Biochemist: This site is mostly loops, rich in proline and tyrosine, with charged residues nearby. How does a binder cover the greasy rings while satisfying the polar groups between them? The target is a vitellogenin domain-containing protein from Glossina, possibly just one domain of it.

Its sequence is: MKAIFVLQVMLITILTKEMKGMVHIHREKSWAYEILEIEHTTSDDELVKVNLKAQHFNRTTLGISGTVDLRYEFSEETMLEMSVLRSASGNADSYQLLPYRIPRMQIYDFLDTFYDAIFKDIKSCSNFPVIETKARDYKFCKVIYFEKCVFTNDLMPNYMPEGYYKALVVISGETDWSLTVLYRAYTVSS

The 65-residue minibinder starts as: SLQIEIEKLMFELGLVQTTDPVRKKEIVERLRKLIAEFNSDPDNKYKYKIYEDDNGDFFIIVKKA

Structural biologist: We can compare variants with the baseline, meaning the best design so far. All structures and outcomes here are predictions from a modeled interface, not measurements.

Biochemist: What happens in the first trial, with the binder mutations Ile61Val and Lys64His?

Structural biologist: Both sit in the second strand, where Ile61 rests against target Pro103 and Lys64 has no lasting partner. The variant scores above the start and becomes the baseline. Val61 only grazes the target, but His64 meets target Asp116, Ala117 and Asp154, hydrogen bonding to the last. Binder Phe11 also gains target Leu98. The histidine contacts may explain the gain, though neither mutation is isolated.

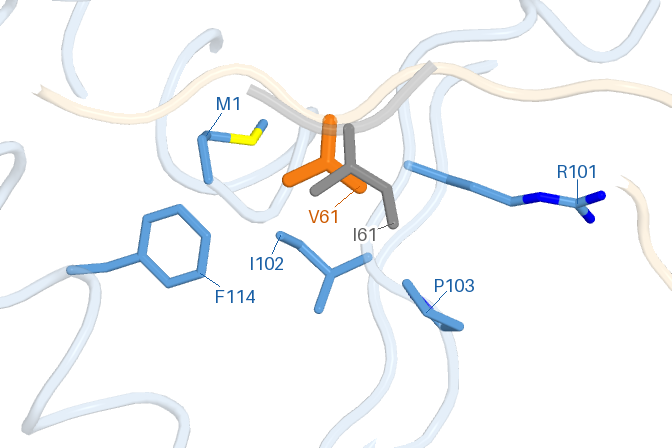
Ile61Val near target Arg101, Pro103 and Phe114, with the old side chain gray, the new one orange and target residues blue. Dashes in these pictures mark polar contacts in a single prediction; the text goes by what most predictions agree on, which may be fewer bonds.

Biochemist: What about Glu7Trp, Leu15Phe and Ile60Ser?

Structural biologist: In the first helix, Glu7 lies against target Pro157 and Asn158 and hydrogen bonds to the backbone of Asn158 and Tyr159, while Leu15 brushes target Gln96. Ile60, in the second strand, pairs its backbone with target Pro99 and Arg101. This trial scores far below the baseline. No reliable binding arrangement emerges. Tryptophan cannot accept hydrogen bonds as a carboxylate does, which is one possible cause.

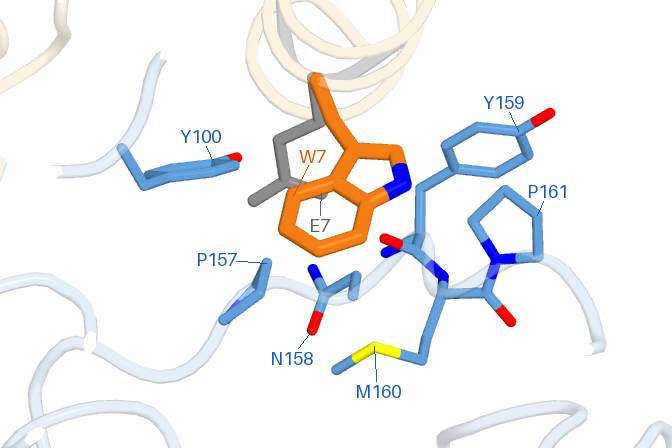
Glu7Trp overlaid on the baseline pose, near target Pro157, Asn158 and Tyr159.

Biochemist: And Phe11Leu alone?

Structural biologist: Phe11 reaches from the first helix to target Arg86, Leu98, Tyr159 and Pro161. Leucine scores below the baseline. Of those partners it keeps only Pro161, suggesting that it takes a broad ring to span this patch.

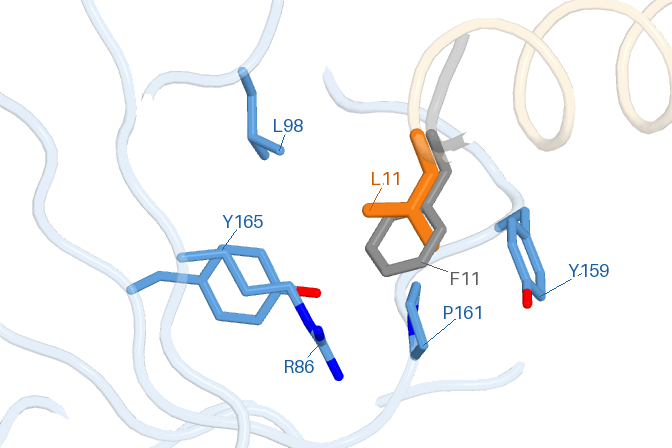
Phe11Leu among target Arg86, Leu98, Tyr159 and Pro161.

Biochemist: How do Asp53Ala and Ile60Lys fare?

Structural biologist: Asp53, in the first strand, forms a salt bridge with target Arg101, whose backbone also pairs with binder Ile60. Together the mutations score far below the baseline. The bridge disappears, Lys60 makes only glancing contact, and the binder shifts, trading several contacts for others. Removing a negative charge and adding a positive one near an arginine is plausibly unfavorable.

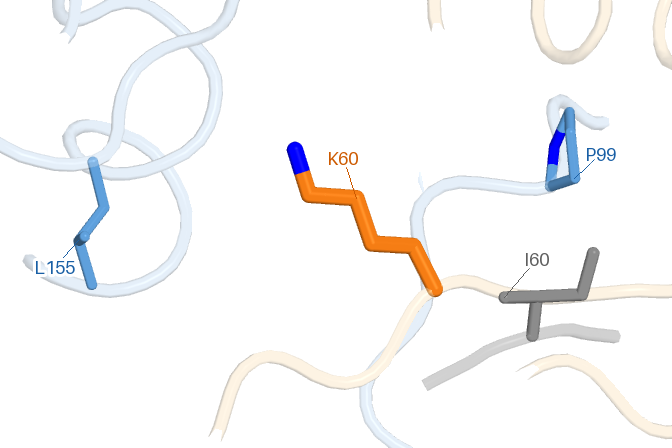
Ile60Lys beside target Pro99 and Leu155.

Biochemist: Suppose the mutations are Glu7Lys, Ile60Pro and His64Phe.

Structural biologist: All three original residues hydrogen bond to the target: Glu7 to Asn158 and Tyr159, Ile60 to Pro99 and Arg101, and His64 to Asp154. The combination scores far below the baseline, and its placement is uncertain. Any of them could be responsible, since lysine reverses a charge, proline lacks the backbone NH used in strand pairing, and phenylalanine has no polar ring atoms.

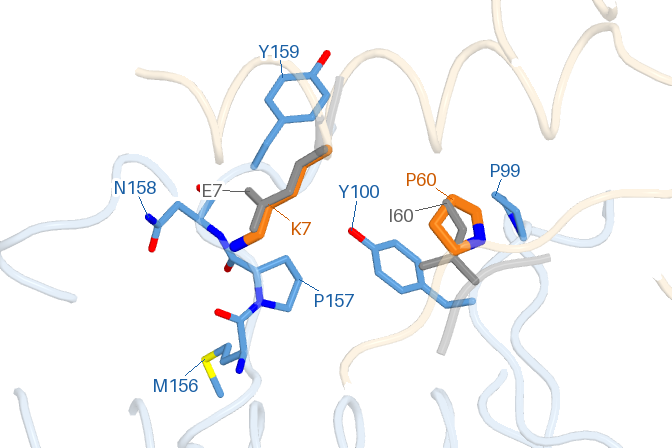
Glu7Lys and Ile60Pro superimposed on the baseline pose, with target Pro99, Asn158 and Tyr159.

Biochemist: What comes of Glu7Leu, Asp53Trp and Val62Tyr?

Structural biologist: Glu7 holds the target's Asn158 loop, and Asp53 its Arg101. Val62, in the second strand, nestles against target Tyr100 and Leu155 and shares a backbone hydrogen bond with target Met1. The result scores far below the baseline, without a dependable pose. Lost carboxylates or crowding by the larger rings could account for it.

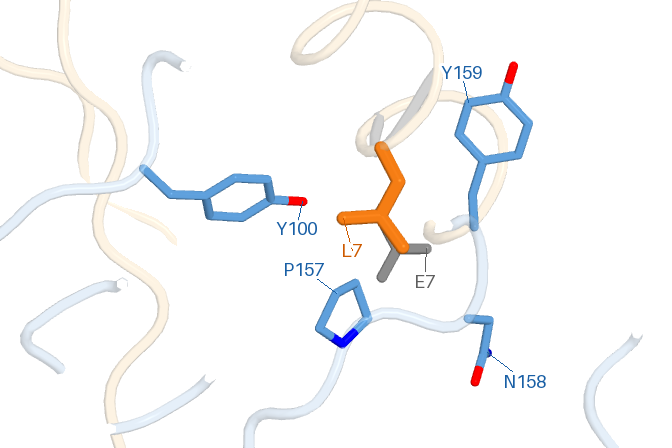
Glu7Leu laid onto the baseline pose, beside target Tyr100, Asn158 and Tyr159.

Biochemist: What does Met10Phe do?

Structural biologist: Met10, in the first helix, leans on target Tyr100. With phenylalanine, the design scores far below the baseline. The ring still meets that tyrosine, and binder Glu7 gains a backbone hydrogen bond with it, but binder Leu13 loses target Pro99. Those changes hardly explain so large a drop; perhaps a wide, rigid ring fits poorly here.

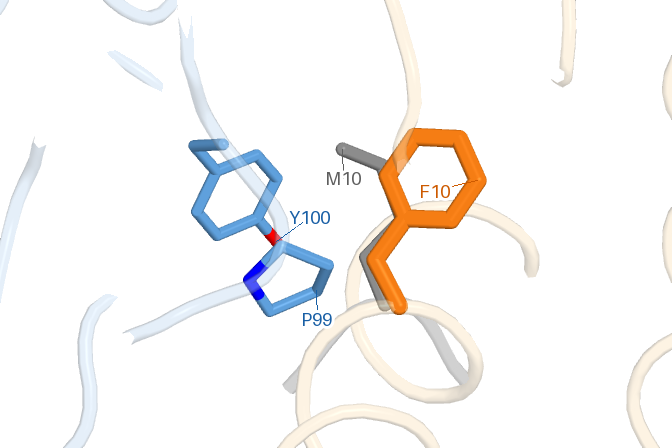
Met10Phe next to target Pro99 and Tyr100.

Biochemist: And Gln3Tyr with Glu7Leu and Phe11Val?

Structural biologist: Along the first helix, Gln3 skims target Asn158, Glu7 bonds to that loop's backbone, and Phe11 covers the patch around target Tyr159. This variant scores far below the baseline and cannot be placed with confidence. Valine probably shares leucine's shortcoming at position 11, though the other mutations may contribute.

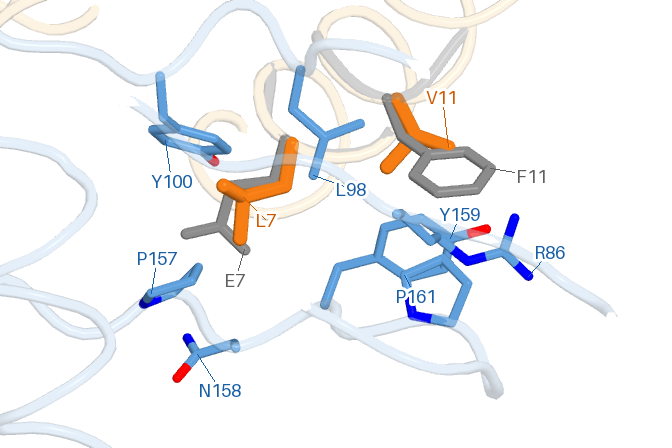
Glu7Leu and Phe11Val overlaid on the baseline pose, with target Arg86, Asn158, Tyr159 and Pro161.

Biochemist: How about Gly14Ile?

Structural biologist: Gly14, also in the first helix, lightly touches target Gln96, Leu97 and Pro99. Isoleucine there scores far below the baseline. The prediction offers no convincing complex. The helix probably passes too close to this loop to accommodate a branched side chain.

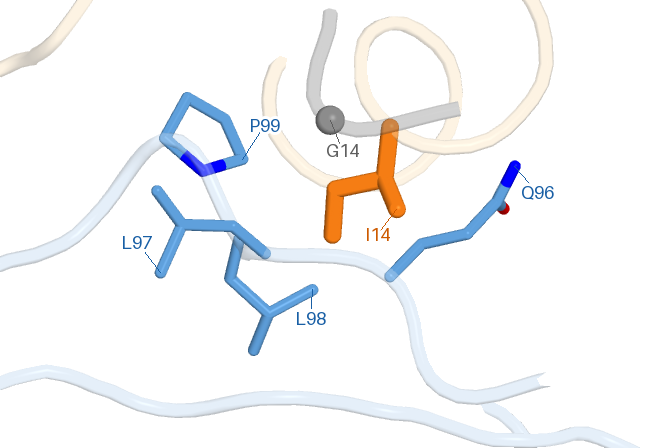
Gly14Ile facing target Gln96, Leu97, Leu98 and Pro99.

Biochemist: Where does Ile4Tyr with Glu7Leu rank?

Structural biologist: Ile4 contacts target Asn158, and Glu7, a helical turn away, hydrogen bonds to the same loop. The pair scores far below the baseline, leaving the pose unresolved. Every variant lacking Glu7 fares this way, which suggests that its carboxylate matters, although it never changes alone.

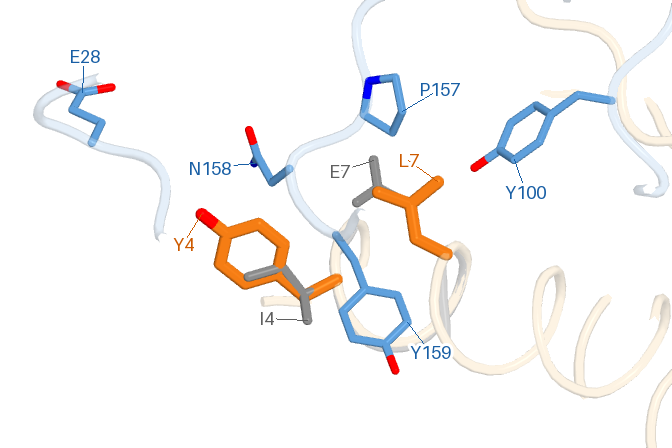
Ile4Tyr and Glu7Leu superimposed on the baseline pose, near target Glu28, Asn158 and Tyr159.

Biochemist: What about Leu13Phe?

Structural biologist: Leu13 sits in the first helix against target Pro99. The mutation scores below the baseline. Phe13 keeps that contact, binder Met10 joins it, and binder Gln17 bonds to the backbone of target Leu97. However, Phe11 loses target Leu98 and Asp53 loses its salt bridge, so the extra bulk may unsettle contacts elsewhere.

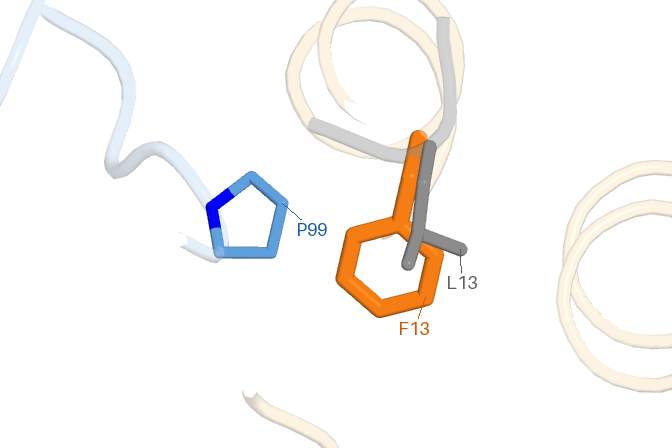
Leu13Phe beside target Pro99.

Biochemist: And Asp53Leu by itself?

Structural biologist: Asp53 supplies the charge partner for target Arg101. Leucine scores far below the baseline, with no trustworthy pose. This trial isolates the position, and since leucine is roughly similar in shape but uncharged, the missing salt bridge is the likely reason. That also fits the variants carrying alanine or tryptophan there.

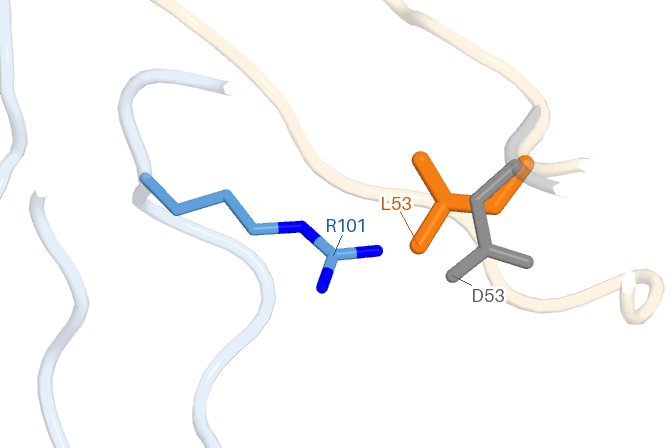
Asp53Leu laid onto the baseline pose, next to target Arg101.

Biochemist: How do Phe11Trp, Leu15Gln and Val62Ala compare?

Structural biologist: Phe11 covers the target's Tyr159 patch, Leu15 grazes its Gln96, and Val62 contacts its Met1, Tyr100 and Leu155. The set scores far below the baseline. Trp11 keeps the patch except for target Leu98, and Gln15 remains peripheral. Ala62 loses the backbone bond and only brushes target Phe114 and Leu155, while His64 loses target Ala117. Thinner packing along the strand may be the cause, but the tryptophan cannot be excluded.

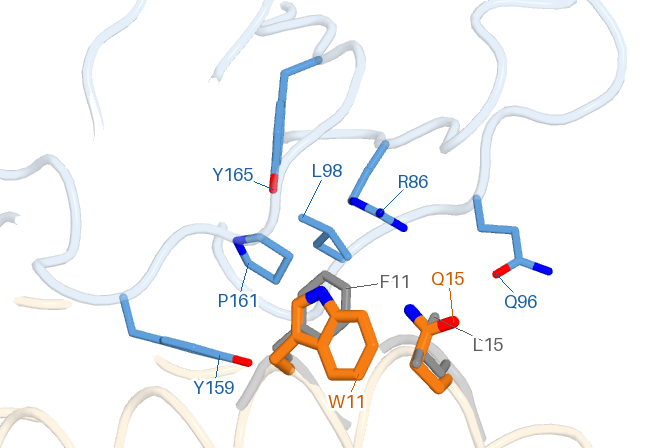
Phe11Trp and Leu15Gln with target Arg86, Gln96, Leu98 and Tyr159.

Biochemist: What happens with Met10Ile?

Structural biologist: Met10's partner is still target Tyr100. This variant scores far above the baseline and replaces it. Ile10 lies against both target Pro99 and Tyr100. A compact, branched side chain seems to fit those adjacent rings better than flexible methionine or bulky phenylalanine.

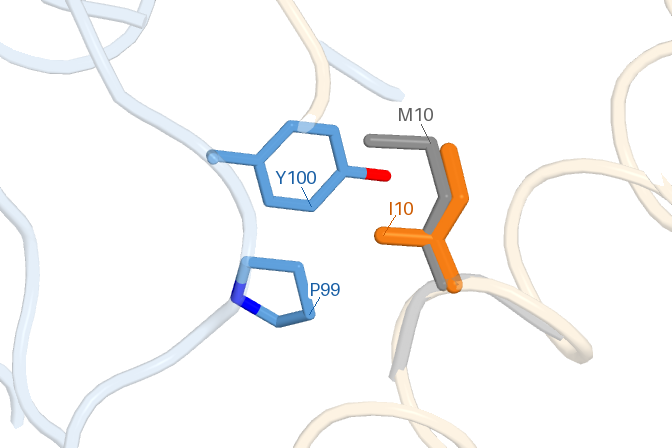
Met10Ile next to target Pro99 and Tyr100.

Biochemist: And Tyr46Ile, Tyr51Gly and Val61Ile?

Structural biologist: In the first strand, Tyr46 rests on target Asp154 and Leu155 and hydrogen bonds to the aspartate's backbone, while Tyr51 has no persistent contact. Val61 skims target Met1, Arg101, Pro103 and Phe114. The trial scores above the baseline, so all three mutations are kept. Ile46 makes only faint contact, Gly51 has no steady partner, and Ile61 settles against target Pro103 again. That packing may help, but the contacts do not fully explain the gain.

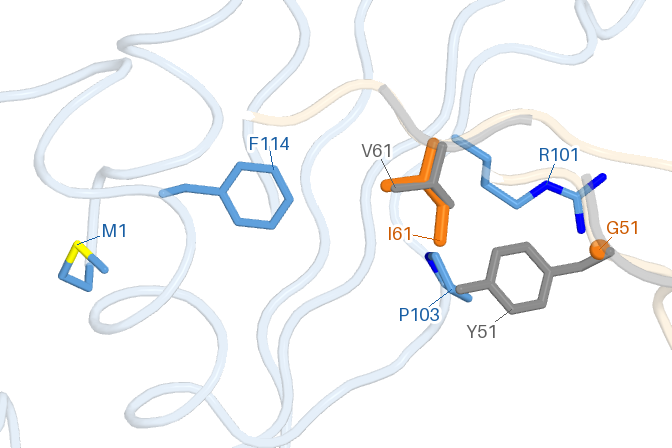
Val61Ile and Tyr51Gly with target Met1, Arg101, Pro103 and Phe114.

Biochemist: Which design is best overall?

Structural biologist: That last one, which scores far above the start and has a confidently predicted interface. It carries Met10Ile, Tyr46Ile, Tyr51Gly and Lys64His, with position 61 back to isoleucine.

Its sequence is: SLQIEIEKLIFELGLVQTTDPVRKKEIVERLRKLIAEFNSDPDNKIKYKIGEDDNGDFFIIVKHA

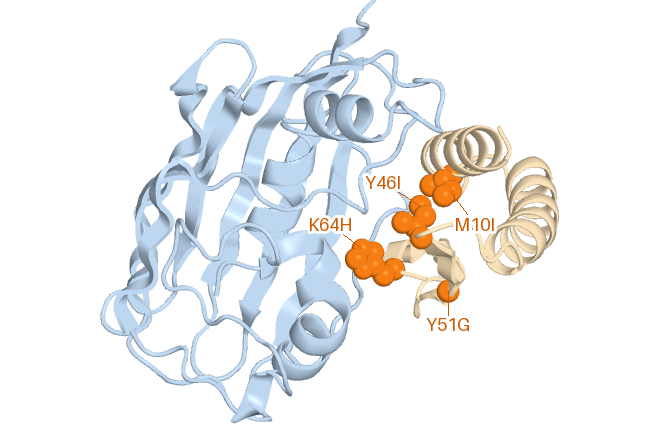
The final complex, with the target pale blue, the binder pale orange and side chains that differ from the start as orange spheres.

Biochemist: So what does this target want from a binder?

Structural biologist: On the binder's helix, the predictions favor isoleucine at 10 against target Pro99 and Tyr100, phenylalanine at 11 across the target's Tyr159 patch, leucine at 13 and tiny glycine at 14. On the strands, they favor aspartate at 53 opposite target Arg101.

With support only from combined mutations, they also favor glutamate at 7 for the backbone of target Asn158 and Tyr159, histidine at 64 beside target Asp154, and branched hydrophobic residues at 60 to 62, where the backbone of Ile60 pairs with the target's. The changes they argue against are aromatic rings at 10 or 13, bulk at 14, a smaller side chain at 11, disrupted pairing at 60, and loss of the carboxylate at 7 or 53.